# Mutating a minibinder against a PIN domain nuclease

The target is a PIN domain nuclease from an alphaproteobacterial toxin-antitoxin system.

Target sequence: MSNRVVLDASALLALIKNEPGAPLVAAALPDSMMSTVNYAEVLGKLSDDGWPHDVAANAVRSLGFEVVDFNIAQAEAAGRLRSVSRQAGLSLGDRACLALGLASGLAVLTADAAWVRIADQVGLAITDIRNR

Starting binder sequence: MTKEEKIEKLIDNLADVVLMFKSGVVLDEDKAISFLQGVMYLLEATDVTMEDIMKRAEEKKKAQ

Predicted structure:
């Protein structure tokens, strides 16, 4: 049975930058998915880190995970998450990730411990890749 | 897509990245190394080896 997951930008960046949690992300990656919003965040962060844009895009896309368009239903779900996510300091991009998790019925991987505190309120299984 | 087809696509895509890194793109070596270390973790979850990827990259380079 596949353990498909949704990846937050911070989780994928941990793999790309070889940070704590990278092996856990790698094991999940072949069957994982990411919102186009979080994909944009990853590319932006790599740009901040000095990656030429086309190099970053090609490297990220080579990893074989699925990128899923952020649609209207997900946007509405992200809107509904504002009060709960604001308590934990989550951005719109973070809510896009959670919205994909809800739409797909899949657990979410993140490197941000704050997400674990709201997992029950959101209605998702959330794993902090740095806290085994 | 079958498991075998996904594996072939992964090898092809990563071979293209290796060729891209070797082409003299402006990227600090430490960033390329960190990415490839992450790739090594990914490969441990598959039957694909770094040798498979490097061999494919050489084949693709010669075909260019």
């Amino acid at each position: 049975m596949s353990n498909r997951v949704v990846l937050d930008a911070s989780a994928l960046l941990a793999l790309i930058k070889n940070e704590p949690g990278a092996p856990l992300v790698a094991a999940a990656l072949p069957d994982s998915m990411m919102s186009t919003v979080n994909y944009a965040e990853v590319l932006g962060k790599l740009s901040d880190d000095g990656w030429p844009h086309d190099v970053a895009a090609n490297a990220v896309r080579s990893l074989g995970f699925e990128v899923v368009d952020f649609n209207i239903a997900q946007a509405e779900a992200a809107g509904r998450l504002r009060s709960v996510s604001r308590q934990a300091g989550l951005s719109l991009g973070d809510r896009a990730c959670l919205a994909l998790g809800l739409a797909s019925g899949l657990a979410v991987l993140t490197a941000d411990a704050a997400w674990v505190r709201i997992a029950d309120q959101v209605g998702l299984a959330i794993t902090d890749i740095r806290n085994r | 897509m079958t498991k075998e087809e996904k594996i072939e696509k992964l090898i092809d895509n990563l071979a293209d990245v290796v060729l891209m890194f070797k082409s003299g793109v402006v990227l600090d070596e430490d960033k390329a190394i960190s990415f490839l270390q992450g790739v090594m973790y990914l490969l441990e979850a598959t039957d694909v080896t770094m040798e498979d990827i490097m061999k494919r990259a050489e084949e693709k380079k010669k075909a260019q």

All structures here are models, so every effect on binding is a prediction, not a measurement.

1. In the binder's second helix, Gln37 hydrogen-bonds to target Asn18, Tyr41 lies against target Ala22 and Pro23, and Leu42 meets target Leu29, Pro30 and Leu63. What does Q37D/Y41F/L42F do? Predicted binding is much weaker, and the starting binder remains the parent sequence. The mutant cannot be placed reliably on the target. Aspartate may be too short to reach Asn18, or phenylalanine too bulky at 42, but the effects cannot be separated.

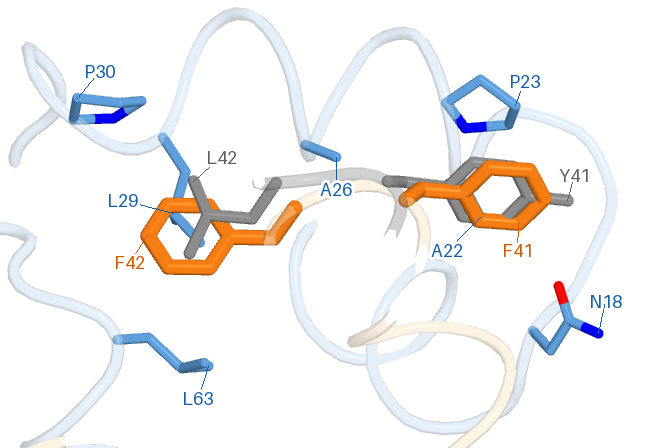
L42F and Y41F near target Ala22, Pro23, Leu29 and Pro30, with old side chains gray, new ones orange and target residues blue. These views use one predicted model apiece and draw its polar contacts as dashes; the discussion ignores those that don't recur across predictions.

2. Leu14 and Phe21 belong to the binder's first helix, where one rests on target Ser62 and the other grazes target Val55. How does L14F/F21W/Y41Q fare, which also replaces the ring beside target Ala22 and Pro23? The calculation strongly disfavors it. No dependable complex emerges, leaving crowding in the first helix and loss of the tyrosine ring as possible causes.

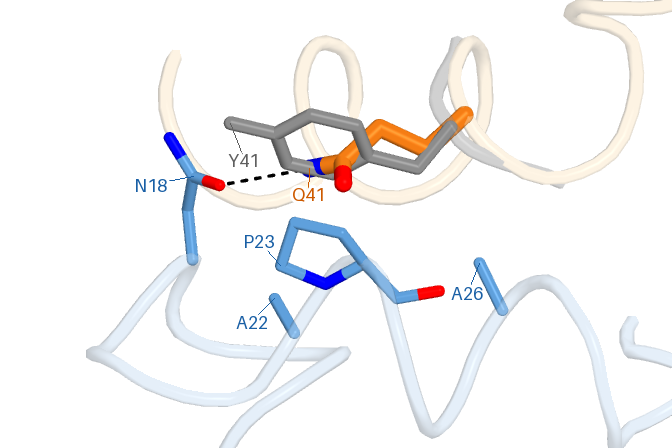
Y41Q near target Asn18, Ala22 and Pro23.

3. Binder Met20 contacts target Val55 and Asn58, Ser23 has no steady partner, and Tyr41 covers target Ala22 and Pro23. Is M20Q/S23Q/Y41L expected to help or hurt? It is expected to hurt. Gln20 keeps both neighbors and hydrogen-bonds to Asn58, Gln23 stays free, and binder Lys6 gains a salt bridge to target Asp31. Leu41 reaches the same residues as tyrosine, though perhaps it covers the proline less well than a flat ring does.

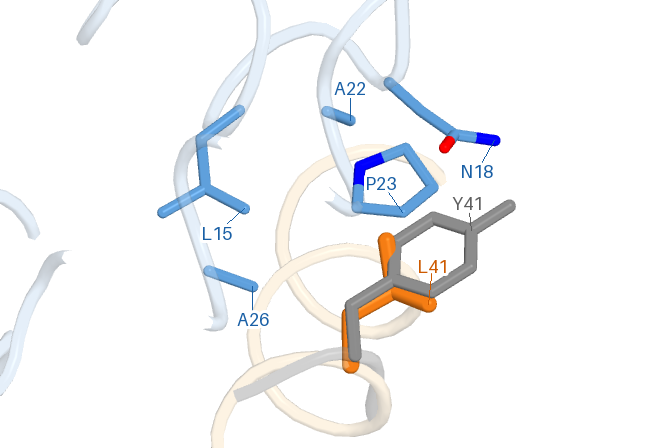
Y41L beside target Ala22 and Pro23.

4. Leu27, in the loop between the binder's helices, leans on target Trp51, while Leu14 meets target Ser62. What follows from L14N/L27Y? The mutant ranks far worse than the parent sequence. Its position on the target is uncertain, so any explanation is tentative: asparagine removes a nonpolar contact, and tyrosine may be too large for the place beside Trp51.

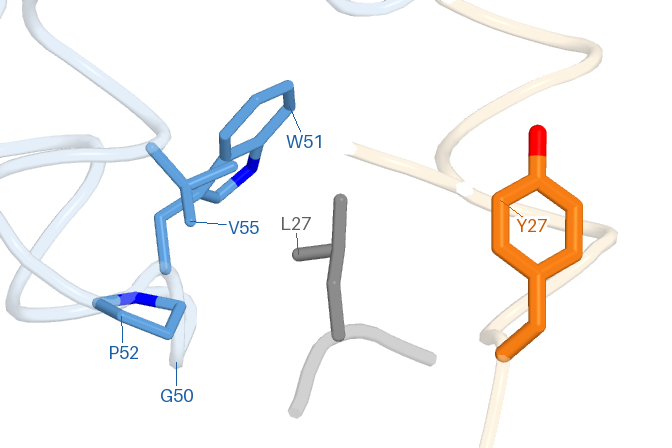
L27Y, laid onto the earlier design's pose, near target Trp51, Pro52 and Val55.

5. Binder Asn13 touches target Ser62, and Met20 touches target Val55 and Asn58. Lys31, in the second helix, contacts target Asp49 and Trp51 and hydrogen-bonds to the Asp49 backbone. How does N13S/M20F/K31F compare? Predicted binding is sharply reduced. Ser13 keeps its contact and Phe31 keeps both neighbors without the hydrogen bond, but Phe20 only skims Val55. Binder Leu14 also loses Ser62, and Leu42 loses target Pro30, suggesting that the rigid rings disturb how both helices sit.

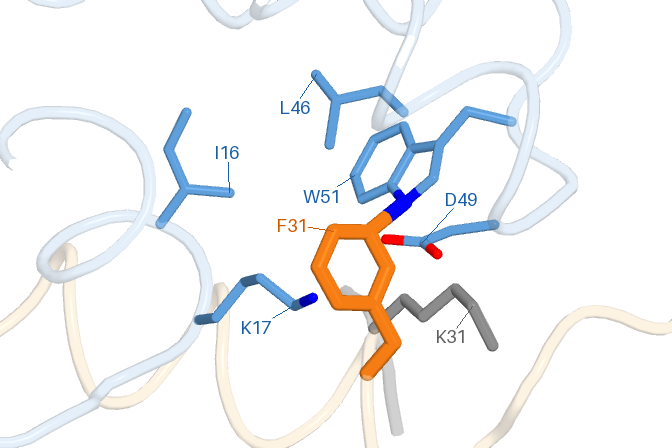
K31F beside target Asp49 and Trp51.

6. Leu10, in the binder's first helix, lightly brushes target Ser62 and Leu63, and Tyr41 sits over target Ala22 and Pro23. What is the effect of L10M/Y41H? Predicted binding is much weaker. His41 retains those contacts and hydrogen-bonds to target Asn18, and the Lys6 salt bridge to target Asp31 reappears. However, Met10 brushes only Ser62, and binder Phe35 loses its packing with target Ile16. The polar gains apparently do not repay the nonpolar losses.

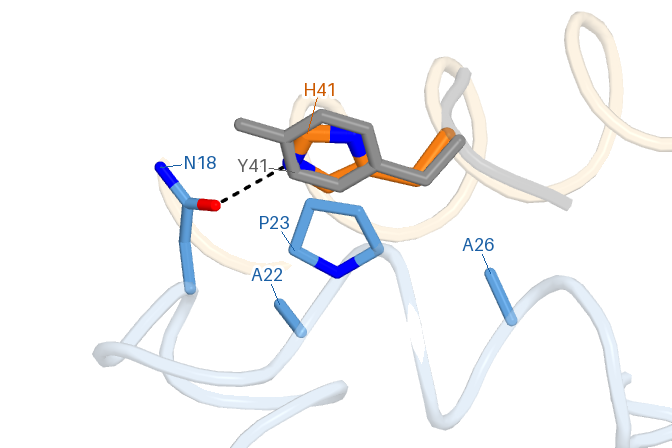
Y41H near target Asn18, Ala22 and Pro23.

7. Ala45, late in the binder's second helix, just reaches target Ala27; Asn13 meets target Ser62, and Lys31 meets target Asp49 and Trp51. What happens with N13H/K31Y/A45F? It is expected to hurt badly. The model finds no trustworthy arrangement for the pair. Three added rings may be more than the interface can accommodate, though none can be singled out.

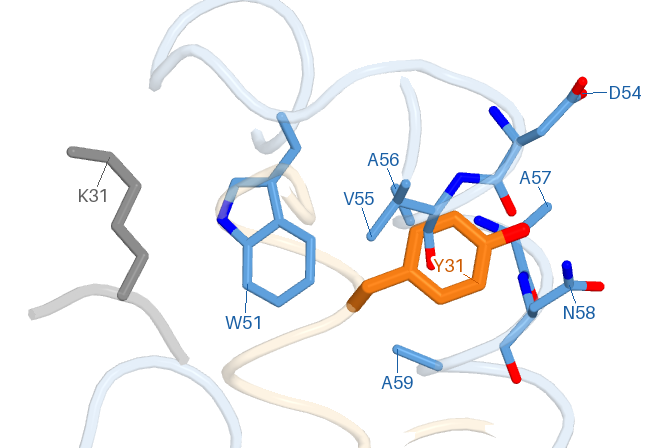
K31Y, laid onto the earlier design's pose, with target Trp51, Val55 and Asn58.

8. Binder Ser23 makes no lasting target contact, and Ala45 has only its light touch on target Ala27. Where does S23Q/A45S rank? It ranks better and becomes the parent sequence. Neither new side chain holds the target steadily, yet binder Val17 gains target Asn58 and Ala59, and Met20 gains target Asp54. The benefit seems indirect, perhaps from a closer seating of the first helix.

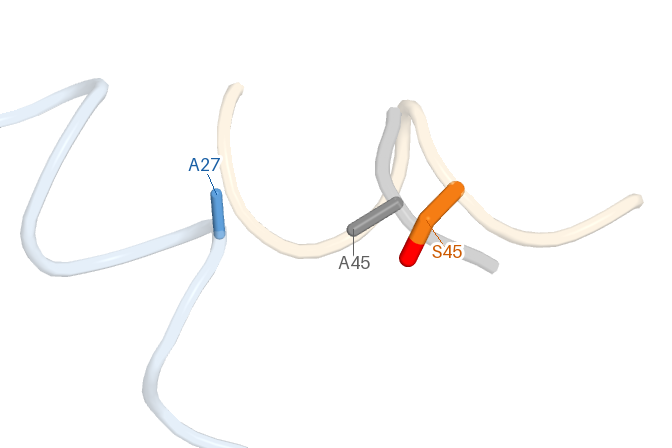
A45S near target Ala27.

9. In the binder's loop, Val26 grazes target Gly50 and Pro52, and Leu27 now contacts target Trp51 and Pro52. Leu42 rests on target Leu29 and Pro30. How does the calculation treat V26A/L27F/L42W? The mutant is strongly disfavored. Ala26 still grazes Pro52, Phe27 keeps both partners, Trp42 adds target Leu63, and binder Lys31 hydrogen-bonds to the target Asp49 backbone. But binder Leu14 leaves target Ser62 and Gln37 loses its packing with target Asn18, as though the larger rings prop the binder away.

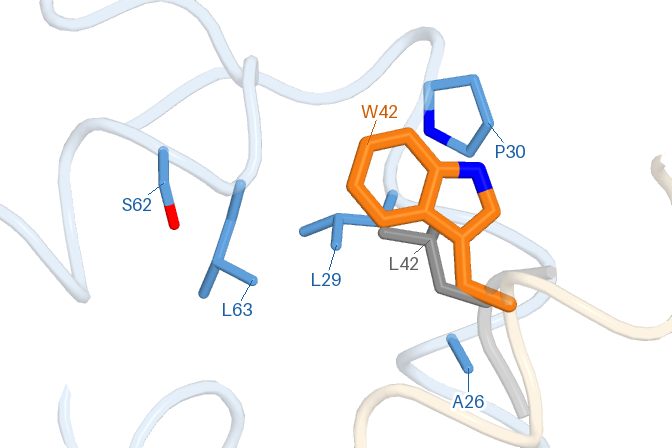
L42W among target Leu29, Pro30 and Leu63.

10. Binder Met20 spans target Asp54, Val55 and Asn58, while in the second helix Ser34 touches target Lys17 and Leu42 touches target Leu29 and Pro30. What does M20T/S34Q/L42Y do to predicted binding? It is greatly reduced. Thr20 keeps Val55 and hydrogen-bonds to Asn58, Gln34 keeps Lys17, and Tyr42 adds target Ala26 and a hydrogen bond to the target Leu63 backbone. Meanwhile binder Leu14 loses target Ser62 and Val17 loses Asn58. Again a ring at 42 accompanies a loosened first helix, which hints at excess bulk.

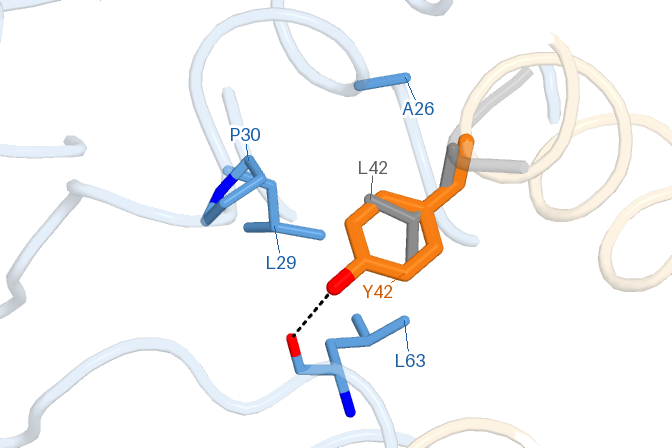
L42Y among target Ala26, Leu29, Pro30 and Leu63.

11. Binder Phe21 now lies against target Val55, Leu27 against target Trp51 and Pro52, and Tyr41 against target Ala22 and Pro23. How does F21H/L27M/Y41T perform? It ranks far below the parent sequence. No reliable binding geometry is found. Histidine and threonine bring polar groups to two separate nonpolar contacts, a plausible but unproven cause.

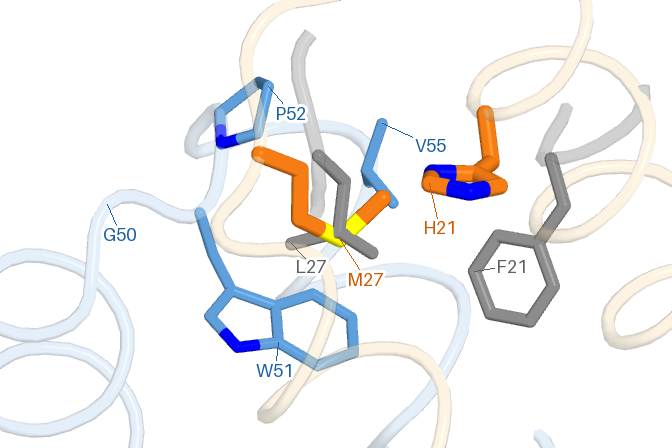
L27M and F21H near target Trp51, Pro52 and Val55.

12. Consider M20Q/L27V, which replaces the binder's methionine along target Asp54, Val55 and Asn58 and its leucine beside target Trp51 and Pro52. Is it favored or disfavored? The calculation disfavors it. Gln20 gives up Asp54 but hydrogen-bonds to Asn58, Val27 trades Pro52 for Val55, and binder Asn13 hydrogen-bonds to the target Ser62 backbone. Binder Leu14, Gln37 and Leu42 lose their packing with target Ser62, Asn18 and Pro30, respectively. The shorter valine may pull the binder out of position.

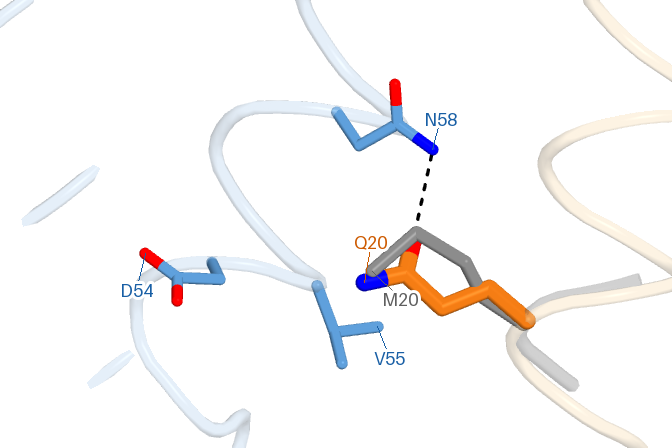
M20Q beside target Asp54, Val55 and Asn58.

13. Neither Asp12 in the binder's first helix nor Thr46 in its second has a steady target partner, whereas Met20 contacts target Asp54, Val55 and Asn58. What comes of D12S/M20Q/T46V? Predicted binding is stronger, and all three mutations enter the parent sequence. Ser12 stays free, Val46 brushes target Pro30, and Gln20 contacts Val55 and hydrogen-bonds to Asn58. An amide suits this partly polar site, but the same bond forms in mutants 3 and 12, so it cannot guarantee a gain. Those mutants may instead be paying for Y41L and L27V.

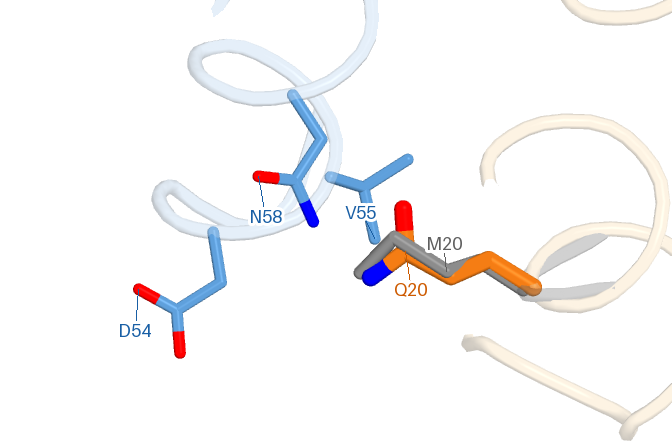
M20Q with target Asp54, Val55 and Asn58.

14. With binder Leu27 on target Trp51 and Pro52, and Tyr41 on target Ala22 and Pro23, how does L27V/Y41L rank? It ranks worse. Val27 holds only Trp51, while Leu41 keeps both partners. In the binder's loop, Val26 gains Pro52 and target Val55 as Val25 loses Val55; farther off, Val46 settles onto target Pro30. The result fits the suspicion that smaller side chains cover these sites less well, although it isolates neither mutation.

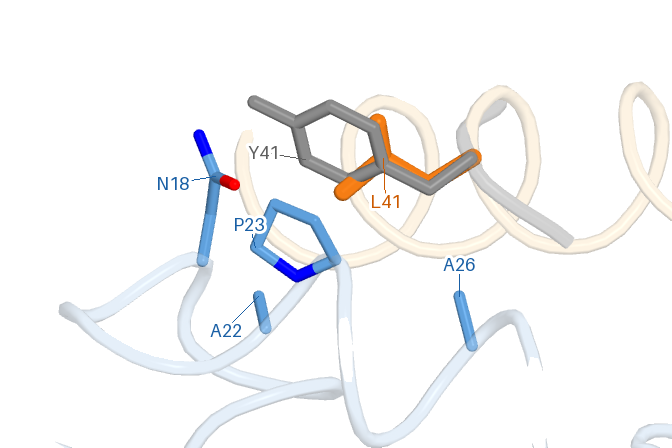
Y41L near target Ala22, Pro23 and Ala26.

15. Binder Val26 skims target Gly50 and Pro52, Ser34 meets target Lys17, and Val46 skims target Pro30. What is expected of V26F/S34K/V46T? It is expected to hurt considerably. Phe26 gains packing with target Trp51, Pro52 and Val55, and binder Leu42 gains target Ala26, but Thr46 has no steady contact. Binder Leu10, Leu14 and Leu27 lose target Leu63, Ser62 and Pro52, respectively. Lys34 remains beside Lys17, so like charges may repel, while the new ring may displace the loop.

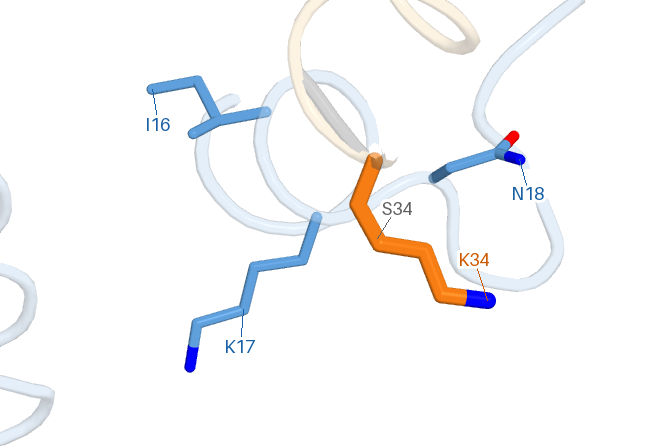
S34K near target Ile16, Lys17 and Asn18.

16. Binder Leu10 now rests on target Leu63, and Val26 lies at the edge of target Gly50 and Pro52. How does L10W/V26F change predicted binding? It is much weaker. Trp10 meets target Pro30 instead of Leu63, and this time Phe26 touches only as lightly as valine. Binder Leu27 loses Pro52, and Lys31 loses target Trp51. The extra bulk appears to unsettle useful contacts without replacing them.

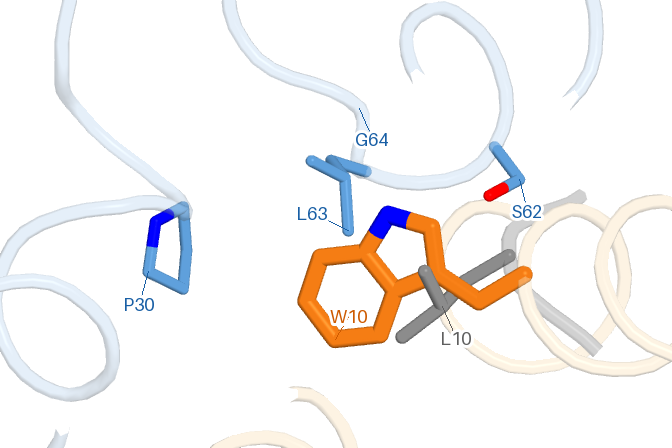
L10W near target Pro30, Ser62 and Leu63.

17. In the binder's loop, Val25 contacts target Val55 and Val26 grazes target Gly50 and Pro52, while Lys31 lies against target Asp49 and Trp51. What results from V25S/V26G/K31D? Predicted binding is improved, and the mutant becomes the parent sequence. Ser25 keeps Val55, Gly26 brushes Pro52, and Asp31 keeps only Trp51. Binder Leu27 shifts from Pro52 to Val55, and Phe21 loses Trp51. These contacts do not explain the gain, especially with a positive charge removed beside Asp49. Glycine may let the loop turn more comfortably.

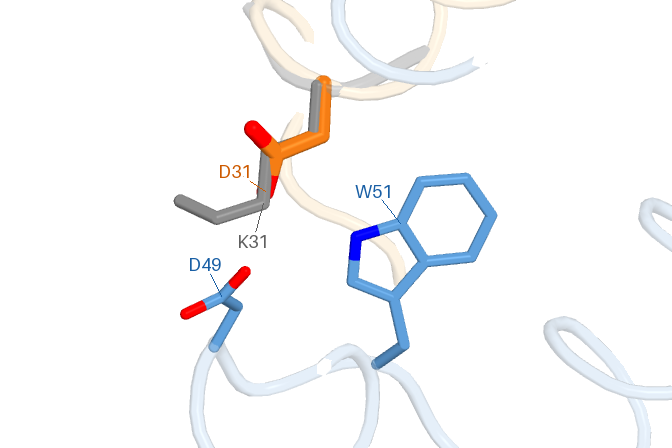
K31D near target Asp49 and Trp51.

Mutant 17 is the best design overall and ranks far better than the starting binder, with a confidently modeled interface. It carries D12S/M20Q/S23Q/V25S/V26G/K31D/A45S/T46V.

Final binder sequence: MTKEEKIEKLISNLADVVLQFKQGSGLDEDDAISFLQGVMYLLESVDVTMEDIMKRAEEKKKAQ

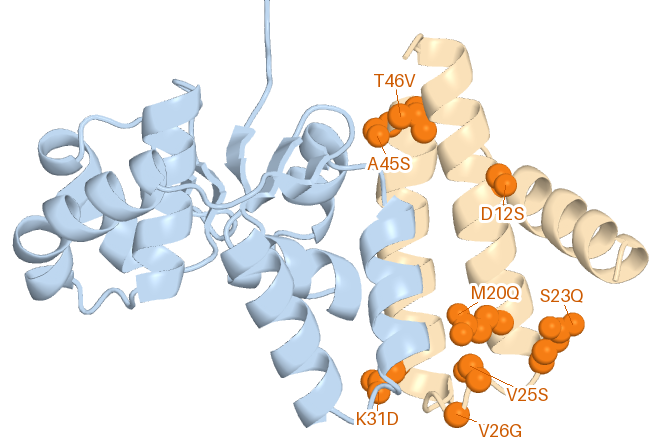
The whole final complex, with the target pale blue, the binder pale orange and side chains that differ from the start as orange spheres.

What does this target want from a binder? The predictions favor a largely nonpolar interface with a few well-placed amides. Binder Phe35, never mutated, contacts target Ile16, Trp51, Ala59 and Leu63 and makes a backbone hydrogen bond with Ile16. Along the same helix, the favored residues are a small serine at 34 beside target Lys17, Gln37 bonded to target Asn18, Tyr41 over target Ala22 and Pro23, and Leu42 among target Leu29, Pro30 and Leu63.

In the binder's first helix, the models favor Leu10 on target Leu63, Asn13 and Leu14 on target Ser62, Val17 on target Asn58 and Ala59, and Phe21 on target Val55. Gln20 finishes with hydrogen bonds to both target Asp54 and Asn58. The preferred loop has small residues at 25 and 26 and keeps Leu27 against target Trp51 and Val55, with Asp31 also meeting Trp51.

The calculations argue against adding aromatic bulk at binder positions 10, 26, 27, 31 and 42, replacing Tyr41, shortening Leu27, or placing lysine next to target Lys17. Because mutations always come in groups, these are patterns rather than verdicts on single residues. A new hydrogen bond or salt bridge often fails to rescue a mutant, and every mutant that loses Leu14's contact with target Ser62 ranks worse.